A phenylalanine, perched on a helix among charged neighbours, marked our site on the target, a bacterial DUF1476 domain-containing protein. The binder was an antibody Fv. Nothing went to the bench: every structure and every effect on binding was a model's prediction.

The target read: MTTFDEREQGFERKFAHDQELEFKATARRNRLLGEWAAGLMGLATAEEYARAVVKSDFEQPGDEDVLRKVFEDLKGAGVSTTEGEVRMKMAELLAQAREQIKSE

The starting antibody, our first working design, read: VH: QVQLVESGGGSVQPGRSLRLSCEASGFTFSNNSMHWVRQPPGKGLEWVSSISGGGGSTAYADSVKGRFTISRDNARNSLYLQMNSLRLEDTAFYYCAKIFLFGGSSGKVQDYWGQGTLVTVSS VL: QSVLTQPPSASGTPGQRVTISCSGSSSNSDFLGVYWYQQLPGTAPKLLIYRNNKRPSGVPDRFSGSRSGTSASLAISGLRSEDEADYYCAAIEFSEDFLPVFGTGTKVTVL

In silico complex, binder last:
Amino acid sequence: MTTFDEREQGFERKFAHDQELEFKATARRNRLLGEWAAGLMGLATAEEYARAVVKSDFEQPGDEDVLRKVFEDLKGAGVSTTEGEVRMKMAELLAQAREQIKSE
Amino acid sequence: QVQLVESGGGSVQPGRSLRLSCEASGFTFSNNSMHWVRQPPGKGLEWVSSISGGGGSTAYADSVKGRFTISRDNARNSLYLQMNSLRLEDTAFYYCAKIFLFGGSSGKVQDYWGQGTLVTVSS
Amino acid sequence: QSVLTQPPSASGTPGQRVTISCSGSSSNSDFLGVYWYQQLPGTAPKLLIYRNNKRPSGVPDRFSGSRSGTSASLAISGLRSEDEADYYCAAIEFSEDFLPVFGTGTKVTVL
Repeated sequence: MTTFDEREQGFERKFAHDQELEFKATARRNRLLGEWAAGLMGLATAEEYARAVVKSDFEQPGDEDVLRKVFEDLKGAGVSTTEGEVRMKMAELLAQAREQIKSE
Repeated sequence: QVQLVESGGGSVQPGRSLRLSCEASGFTFSNNSMHWVRQPPGKGLEWVSSISGGGGSTAYADSVKGRFTISRDNARNSLYLQMNSLRLEDTAFYYCAKIFLFGGSSGKVQDYWGQGTLVTVSS
Repeated sequence: QSVLTQPPSASGTPGQRVTISCSGSSSNSDFLGVYWYQQLPGTAPKLLIYRNNKRPSGVPDRFSGSRSGTSASLAISGLRSEDEADYYCAAIEFSEDFLPVFGTGTKVTVL
């Protein structure tokens, strides 16, 4: 039986080998995350916030820095959420972003 | 030793088609997104198109969208640009490139470019 | 698609400092990072500066990049005759697809 781990590992290796594809997936994930968070915060300019999220990750790469920024911004705006919920959303949106950048 | 060699350029009339090829060696071609970049003689660089290593993600400049199609054959280490409905403004040297713009912090900070193939569109 | 505008030319005498600007057509919060390329006559471009101000191995430290808000700059200090070339900025456009954009180019002449 082919295990779930073997299929998932094959897919992740393909993305990990292509640095440009991984950059675009991560950047799109960060845009989606920013749009989601801006909606929860009621921001009039969701696009500006999403840009700030993408820029923060580009300047300081790492999912933990993105998580911290978004969670602290949500908390500061009085949105009821947890770090765990934001982390799960980041994972969900990365899978979505990877699917969206496929042309076929 | 990385090598990118373009071919397929030439002179054609407006409205005609050409197909450019790029043969790659010296790196794992299928692991790398590839680009076409053009340069009109005596003028500046213009990004044209890109394709992911597996071929599943493509992008095009607005100036060529709908007319040009990028593709690759990983078994042959080859990159292609099908150029349809050619216009005078498509006259340029066309470079095949692996560019670093999207590279991460690991690995070598290096671009690889071919020498270019000239496409001339004239009546 | 965004345009990165550069002066068409710049010049200096040997030993001088030459700077080349690079700016976008809109509020420049729209670019992620700025890269610089040197193109010697008859050759393909060579990466000179990446991620605003970093130099690849083998690039002399008399080449430096900087970014301030909406614009970027390449500086060539201690100008030498071998620096006579075309210089292009490049960036990742903050668009739907994060597309690469090249600047209009600057011809540097050493007098």

Numbering ran sequentially along each chain, with no antibody scheme. I'll label antibody residues heavy or light; any other numbered residue is the target's.

## Design 1: Both chains

We began with heavy H35K, light G33L and light I92M. Heavy His35 hydrogen-bonded to Glu20, light Gly33 grazed Phe58, and light Ile92 packed against Phe23, our phenylalanine.

The predicted consequence was weakened binding. The lysine formed a salt bridge with Glu20, the leucine met Phe58, and the methionine kept Phe23. But light Leu32 lost Phe23 and Val54, and light Arg51 stopped packing on Phe58, so the new contacts may have cost more than they brought.

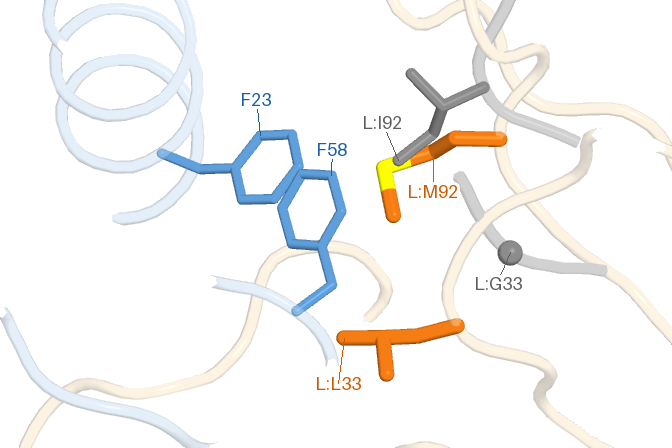
Light I92M and G33L by Phe23 and Phe58, with old side chains gray, new ones orange and target residues blue. The close-ups each come from a single predicted structure, whose polar contacts are dashed; the text counts only contacts that most of the models share.

## Design 2: Changing sizes

Next came heavy G56Y, light I92G and light F98W. Heavy Gly56 made a backbone-to-backbone hydrogen bond with Ser103, light Ile92 touched Phe23, and light Phe98 lay against Ala27 and Val54.

With these in place, the antibody was predicted to underperform the working design badly. No reliable pose emerged, leaving no contacts to explain why.

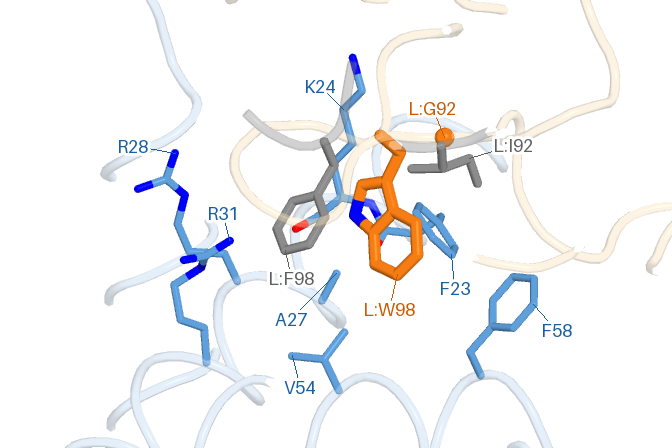
Light F98W and I92G laid onto the earlier pose, near Phe23, Ala27 and Val54.

## Design 3: Light 92

Light I92N, alone, replaced the isoleucine against Phe23.

Swap that in, and the model gave us a much weaker binder. Asparagine still touched Phe23, but light Asp97 lost its salt bridge to Arg28. A polar amide was probably a poor partner for the ring, and may have unsettled the surrounding CDR-L3 loop.

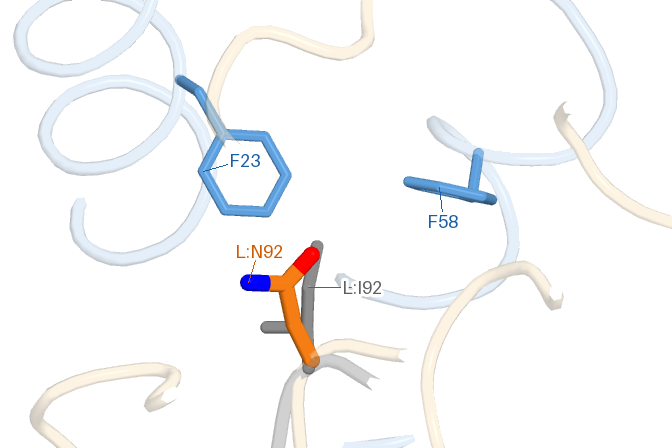
Light I92N beside Phe23 and Phe58.

## Design 4: Heavy 58

Heavy T58Y changed a CDR-H2 threonine that hydrogen-bonded to Ser103, in the target's tail, through both backbone and side chain.

Predicted affinity improved on the working design. Tyrosine kept the backbone bond and packed against Ser103, while light Phe98 lost Val54. The ring's broader surface apparently outweighed the threonine's side-chain bond. We carried this edit forward.

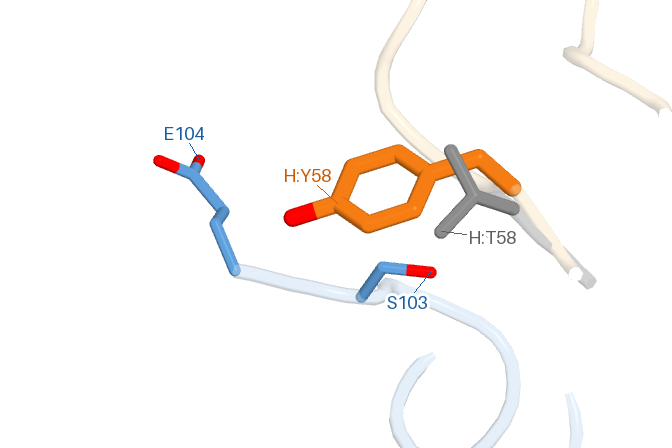
Heavy T58Y beside Ser103 and Glu104.

## Design 5: Around Lys24

Here we had heavy S33M, heavy S50D and light F94H. Heavy Ser33 hydrogen-bonded to Asp18 and touched Glu20, heavy Ser50 skimmed Glu20 and Lys24, and light Phe94 packed on Arg51 and Val54.

The computed result was sharply weakened binding. Methionine traded the Asp18 bond for Lys24 packing, aspartate paired with Lys24, and histidine kept the phenylalanine's partners. These contacts hardly explained the drop, though burying an aspartate near Glu20 might have been costly.

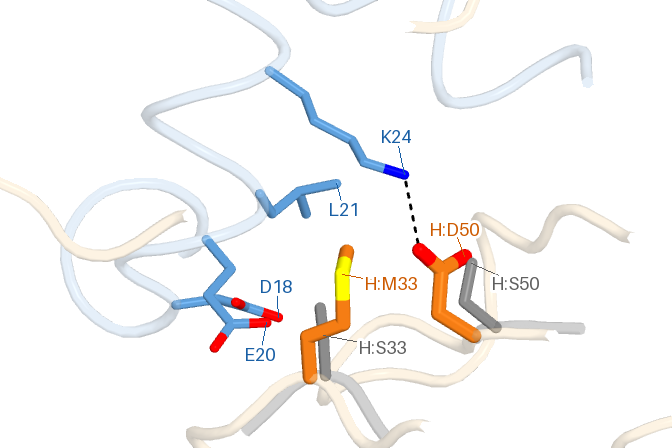
Heavy S33M and S50D among Asp18, Glu20, Leu21 and Lys24.

## Design 6: Heavy 33

Heavy S33Y changed that same CDR-H1 serine, the partner of Asp18 and Glu20, by itself.

With tyrosine in place, the antibody roughly matched the working design in predicted binding. The ring covered Glu20, Leu21 and Lys24, and the backbones of light Asp97 and light Phe98 bonded to Lys24. However, the Asp18 bond went, and heavy Phe102 lost Lys24. Gains and losses seemed to cancel, and the serine stayed.

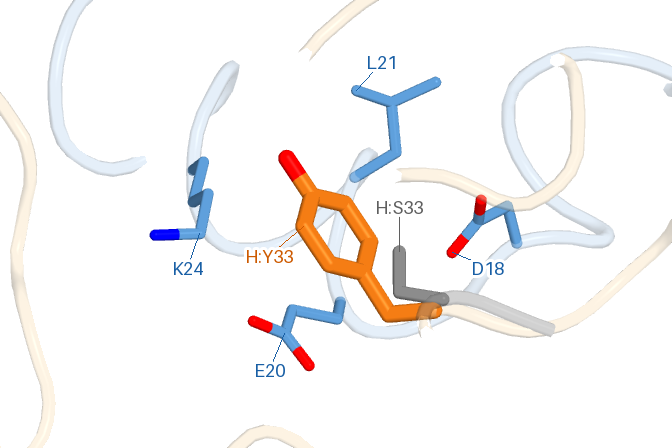
Heavy S33Y among Asp18, Glu20, Leu21 and Lys24.

## Design 7: Beside the tail

The heavy chain took S57L, Y58W and I99L. Heavy Ser57 hydrogen-bonded to the Ile101 backbone, heavy Tyr58 held Ser103, and heavy Ile99 had no lasting contact.

These swaps left a far weaker binder in the model. Heavy Leu57 reached Leu21 and Glu104, but neither other new residue engaged steadily, and heavy Gly56 released Ser103. Losing the hydrogen bonds to the tail was the likely cost.

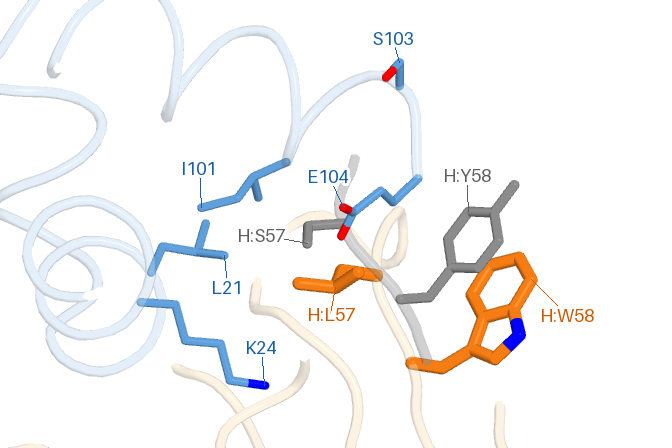
Heavy S57L and Y58W near Leu21, Ile101, Ser103 and Glu104.

## Design 8: Near Asp18

Then came heavy G53S, light D30E and light S95L. Heavy Gly53 bonded to Asp18 through its backbone, light Asp30 paired with Lys55, and light Ser95 had no steady partner.

Predicted affinity fell steeply from the working design. The new serine added a bond to Asp18, yet heavy 56 through 58 lost their bonds to the tail. The glutamate only brushed Arg51, and the leucine found nothing. Perhaps replacing glycine had distorted CDR-H2, though the lost salt bridge could also have mattered.

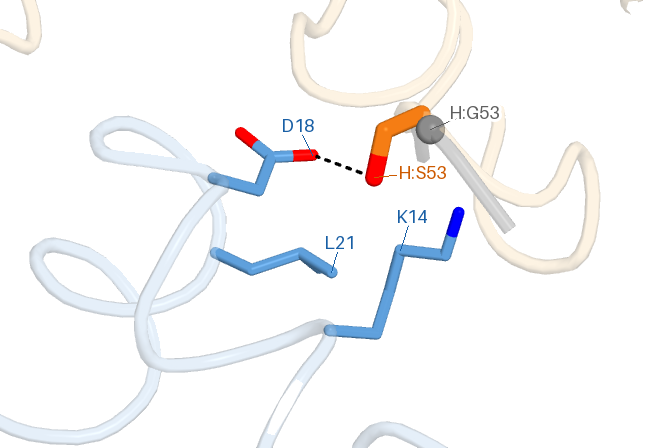
Heavy G53S near Lys14, Asp18 and Leu21.

## Design 9: Rings and charges

This one combined heavy G104Y, light D30W and light F94D. Heavy Gly104 grazed Gln19, light Asp30 paired with Lys55, and light Phe94 rested on Arg51 and Val54.

The expected effect was weakened binding. Tyrosine spread from Phe58 to Pro61 and the new aspartate paired with Arg51, but tryptophan scarcely reached Lys55. Light Leu32 also lost Val54. The added surface apparently could not repay the disrupted contacts.

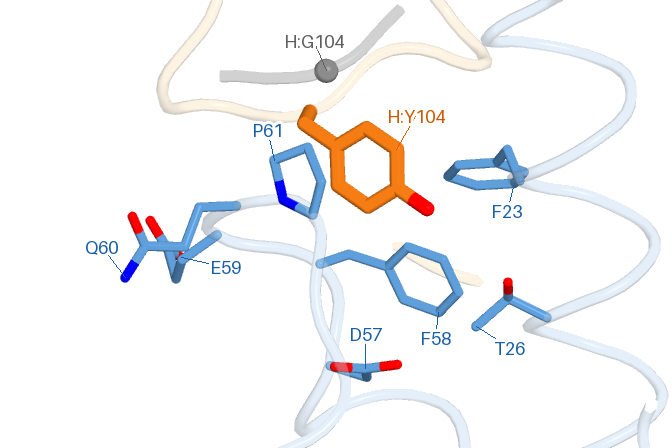
Heavy G104Y near Phe58, Glu59, Gln60 and Pro61.

## Design 10: Along the helix

We moved to heavy S33R, light E96D and light F98Y. Heavy Ser33 contacted Asp18 and Glu20, the light Glu96 backbone bonded to Arg28, and light Phe98 packed on Ala27 and Arg28.

So edited, the antibody fell far short of the working design in predicted binding. The pose shifted: aspartate disengaged, tyrosine moved to Phe23, and heavy His35 lost Glu20. Arginine paired with Glu20 but sat near Lys24, where repulsion may have contributed.

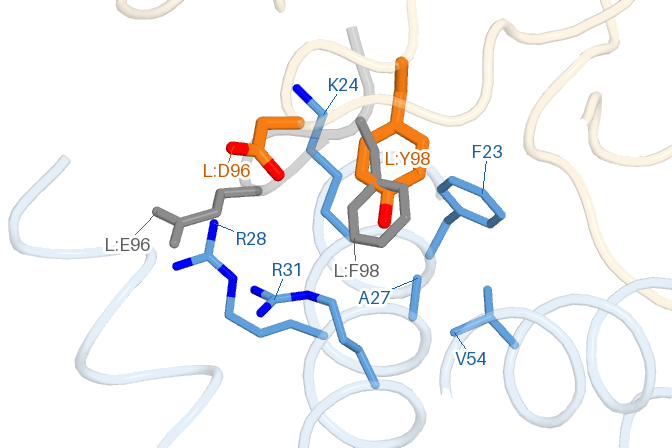
Light F98Y and E96D near Phe23, Ala27 and Arg28.

## Design 11: Three packing positions

Heavy S52G, light I92M and light F98N came together. Heavy Ser52 touched Leu21, light Ile92 touched Phe23, and light Phe98 touched Ala27 and Arg28.

With those swaps, we ended up with a much poorer predicted binder. The model settled on no trustworthy pose, so blaming the lost aromatic ring would be a guess.

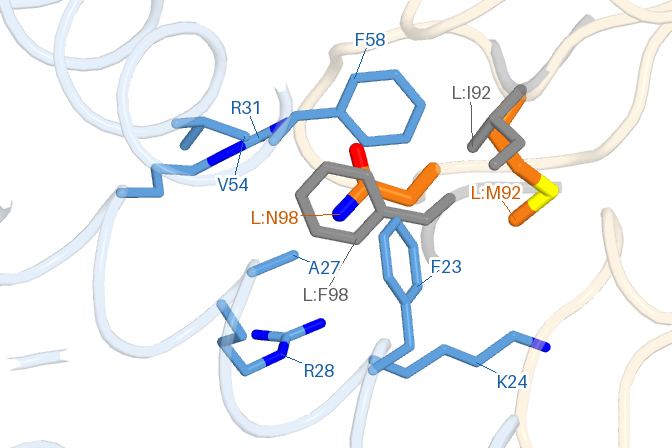
Light F98N and I92M laid onto the earlier pose, near Phe23, Ala27 and Arg28.

## Design 12: The light chain

The light chain took Y35M, I92R and F94I. Light Tyr35 brushed Phe58, light Ile92 met Phe23, and light Phe94 met Arg51 and Val54.

Computed affinity showed a large decline. Arginine kept Phe23 and paired with Glu20, isoleucine contacted Arg31, Arg51 and Lys55, and methionine made no stable contact. The pose moved, CDR-H2 lost its bonds to the tail, and light Asp97 approached the like-charged Glu104. That rearrangement probably outweighed the new salt bridge.

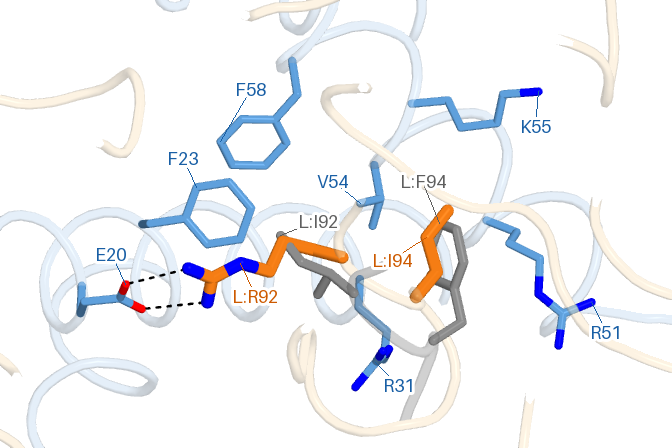
Light F94I and I92R near Glu20, Phe23, Arg31 and Arg51.

## Design 13: Three aromatics

Heavy S33Y returned with light F94Y and light E96W. Heavy Ser33 contacted Asp18 and Glu20, light Phe94 packed on Arg51 and Val54, and light Glu96 offered Arg28 only its backbone.

The predicted consequence was strengthened binding. Heavy Tyr33 again covered Glu20, Leu21 and Lys24. Light Tyr94 kept the old packing and added Arg31, with a hydrogen bond. Light Trp96 kept the backbone bond and lay across Arg28, Arg31, Leu32 and Glu35. Aromatic faces suit arginine's flat, charged tip, and heavy S33Y alone had changed little, so the light pair plausibly helped, though their shares were unknown. All three went forward.

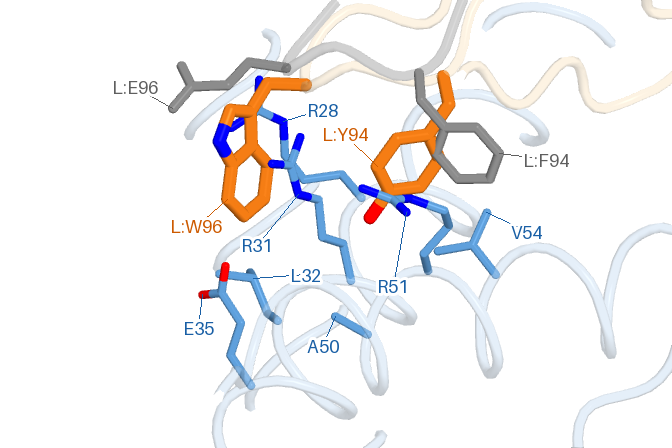
Light F94Y and E96W among Arg28, Arg31, Leu32, Glu35 and Arg51.

## Design 14: The heavy loops

Next were heavy N31H, G53L and G104E. Heavy Asn31 skimmed His17 and Asp18, the heavy Gly53 backbone bonded to Asp18, and heavy Gly104 grazed Gln19.

Carrying these, the antibody was expected to underperform the working design. Leucine kept the bond and packed on Asp18, histidine had no steady partner, and glutamate still only grazed Gln19. Light Phe98 lost Phe23, but the contacts offered no clear cause.

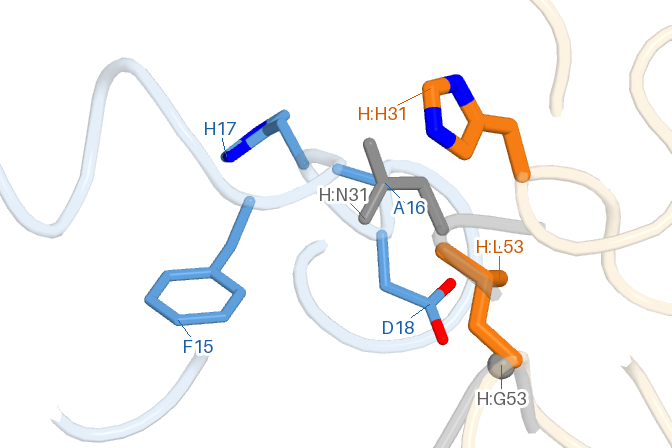
Heavy N31H and G53L near His17 and Asp18.

## Design 15: Light 30

Light D30F replaced a CDR-L1 aspartate that now formed salt bridges with Arg51 and Lys55.

Swap in phenylalanine, and the predicted binder came out weaker. The ring found no stable contact. Light Asn28 and light Phe31 picked up Arg51, while light Leu32 lost Val54 and Lys55. This basic patch seemed to prefer a short acid, consistent with the earlier glutamate and tryptophan designs.

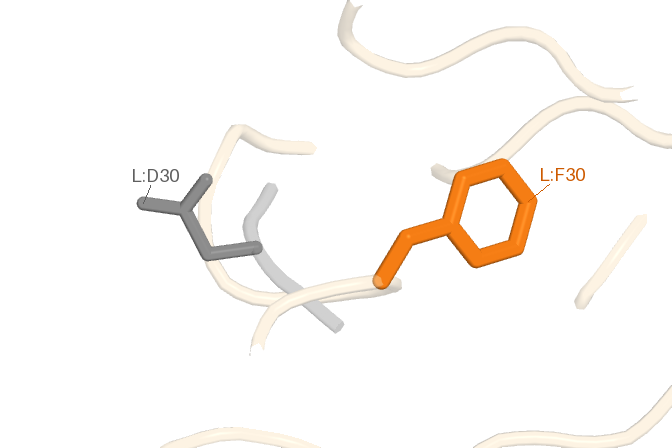
Light D30F, with the old binder laid onto the new pose and no target residue near enough to draw.

## Design 16: Across the interface

Here the edits were heavy H35L, heavy Y58N and light G33R. Heavy His35 bonded to Glu20, heavy Tyr58 held Ser103, and light Gly33 brushed Phe58.

Modelled affinity dropped far below the working design's. Arginine reached Phe23, but leucine and asparagine lost their partners, and heavy Gly56 and heavy Ser57 let go of the tail. Releasing both Glu20 and the tail probably cost most.

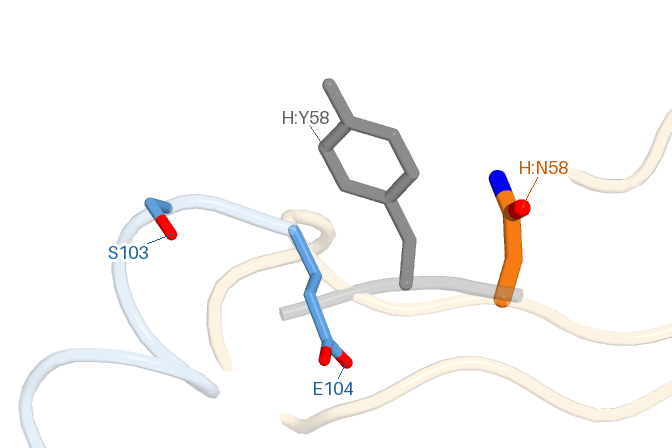
Heavy Y58N beside Ser103 and Glu104.

## What the target wanted

Design 13 finished best, with a confidently modelled interface and far stronger predicted binding than the start. It carried heavy S33Y and T58Y, and light F94Y and E96W.

Its sequence read: VH: QVQLVESGGGSVQPGRSLRLSCEASGFTFSNNYMHWVRQPPGKGLEWVSSISGGGGSYAYADSVKGRFTISRDNARNSLYLQMNSLRLEDTAFYYCAKIFLFGGSSGKVQDYWGQGTLVTVSS VL: QSVLTQPPSASGTPGQRVTISCSGSSSNSDFLGVYWYQQLPGTAPKLLIYRNNKRPSGVPDRFSGSRSGTSASLAISGLRSEDEADYYCAAIEYSWDFLPVFGTGTKVTVL

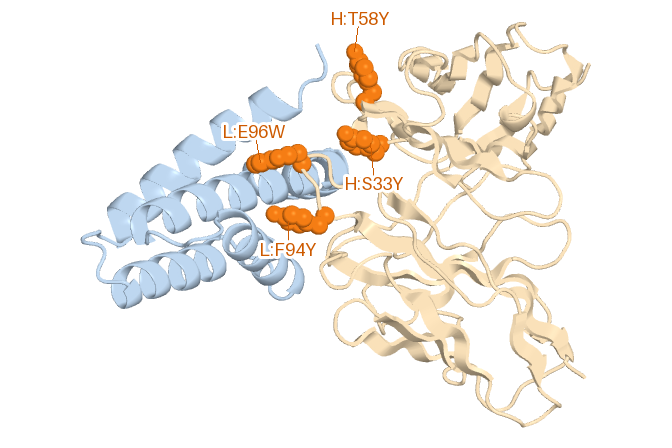
The final complex, with the target pale blue, the binder pale orange and the changed side chains as orange spheres.

The predictions favored a compact hydrophobe at light 92 against Phe23, and a short acid at light 30 facing Arg51 and Lys55. They favored tyrosine at heavy 58, alongside glycine at heavy 56 and serine at heavy 57, holding the tail. As a group, they favored aromatics at light 94 and 96 against the arginines, with tyrosine tolerated at heavy 33.

The best design also kept heavy His35 on Glu20, heavy Gly53 on Asp18, heavy Phe102 and light Phe98 around Phe23, and light Leu32 and light Arg51 on Phe58, though none was tested alone.

The predictions argued against a polar residue at light 92, a ring at light 30, and combinations that gained a salt bridge or extra packing while loosening existing contacts, especially the hydrogen bonds to Ile101 and Ser103.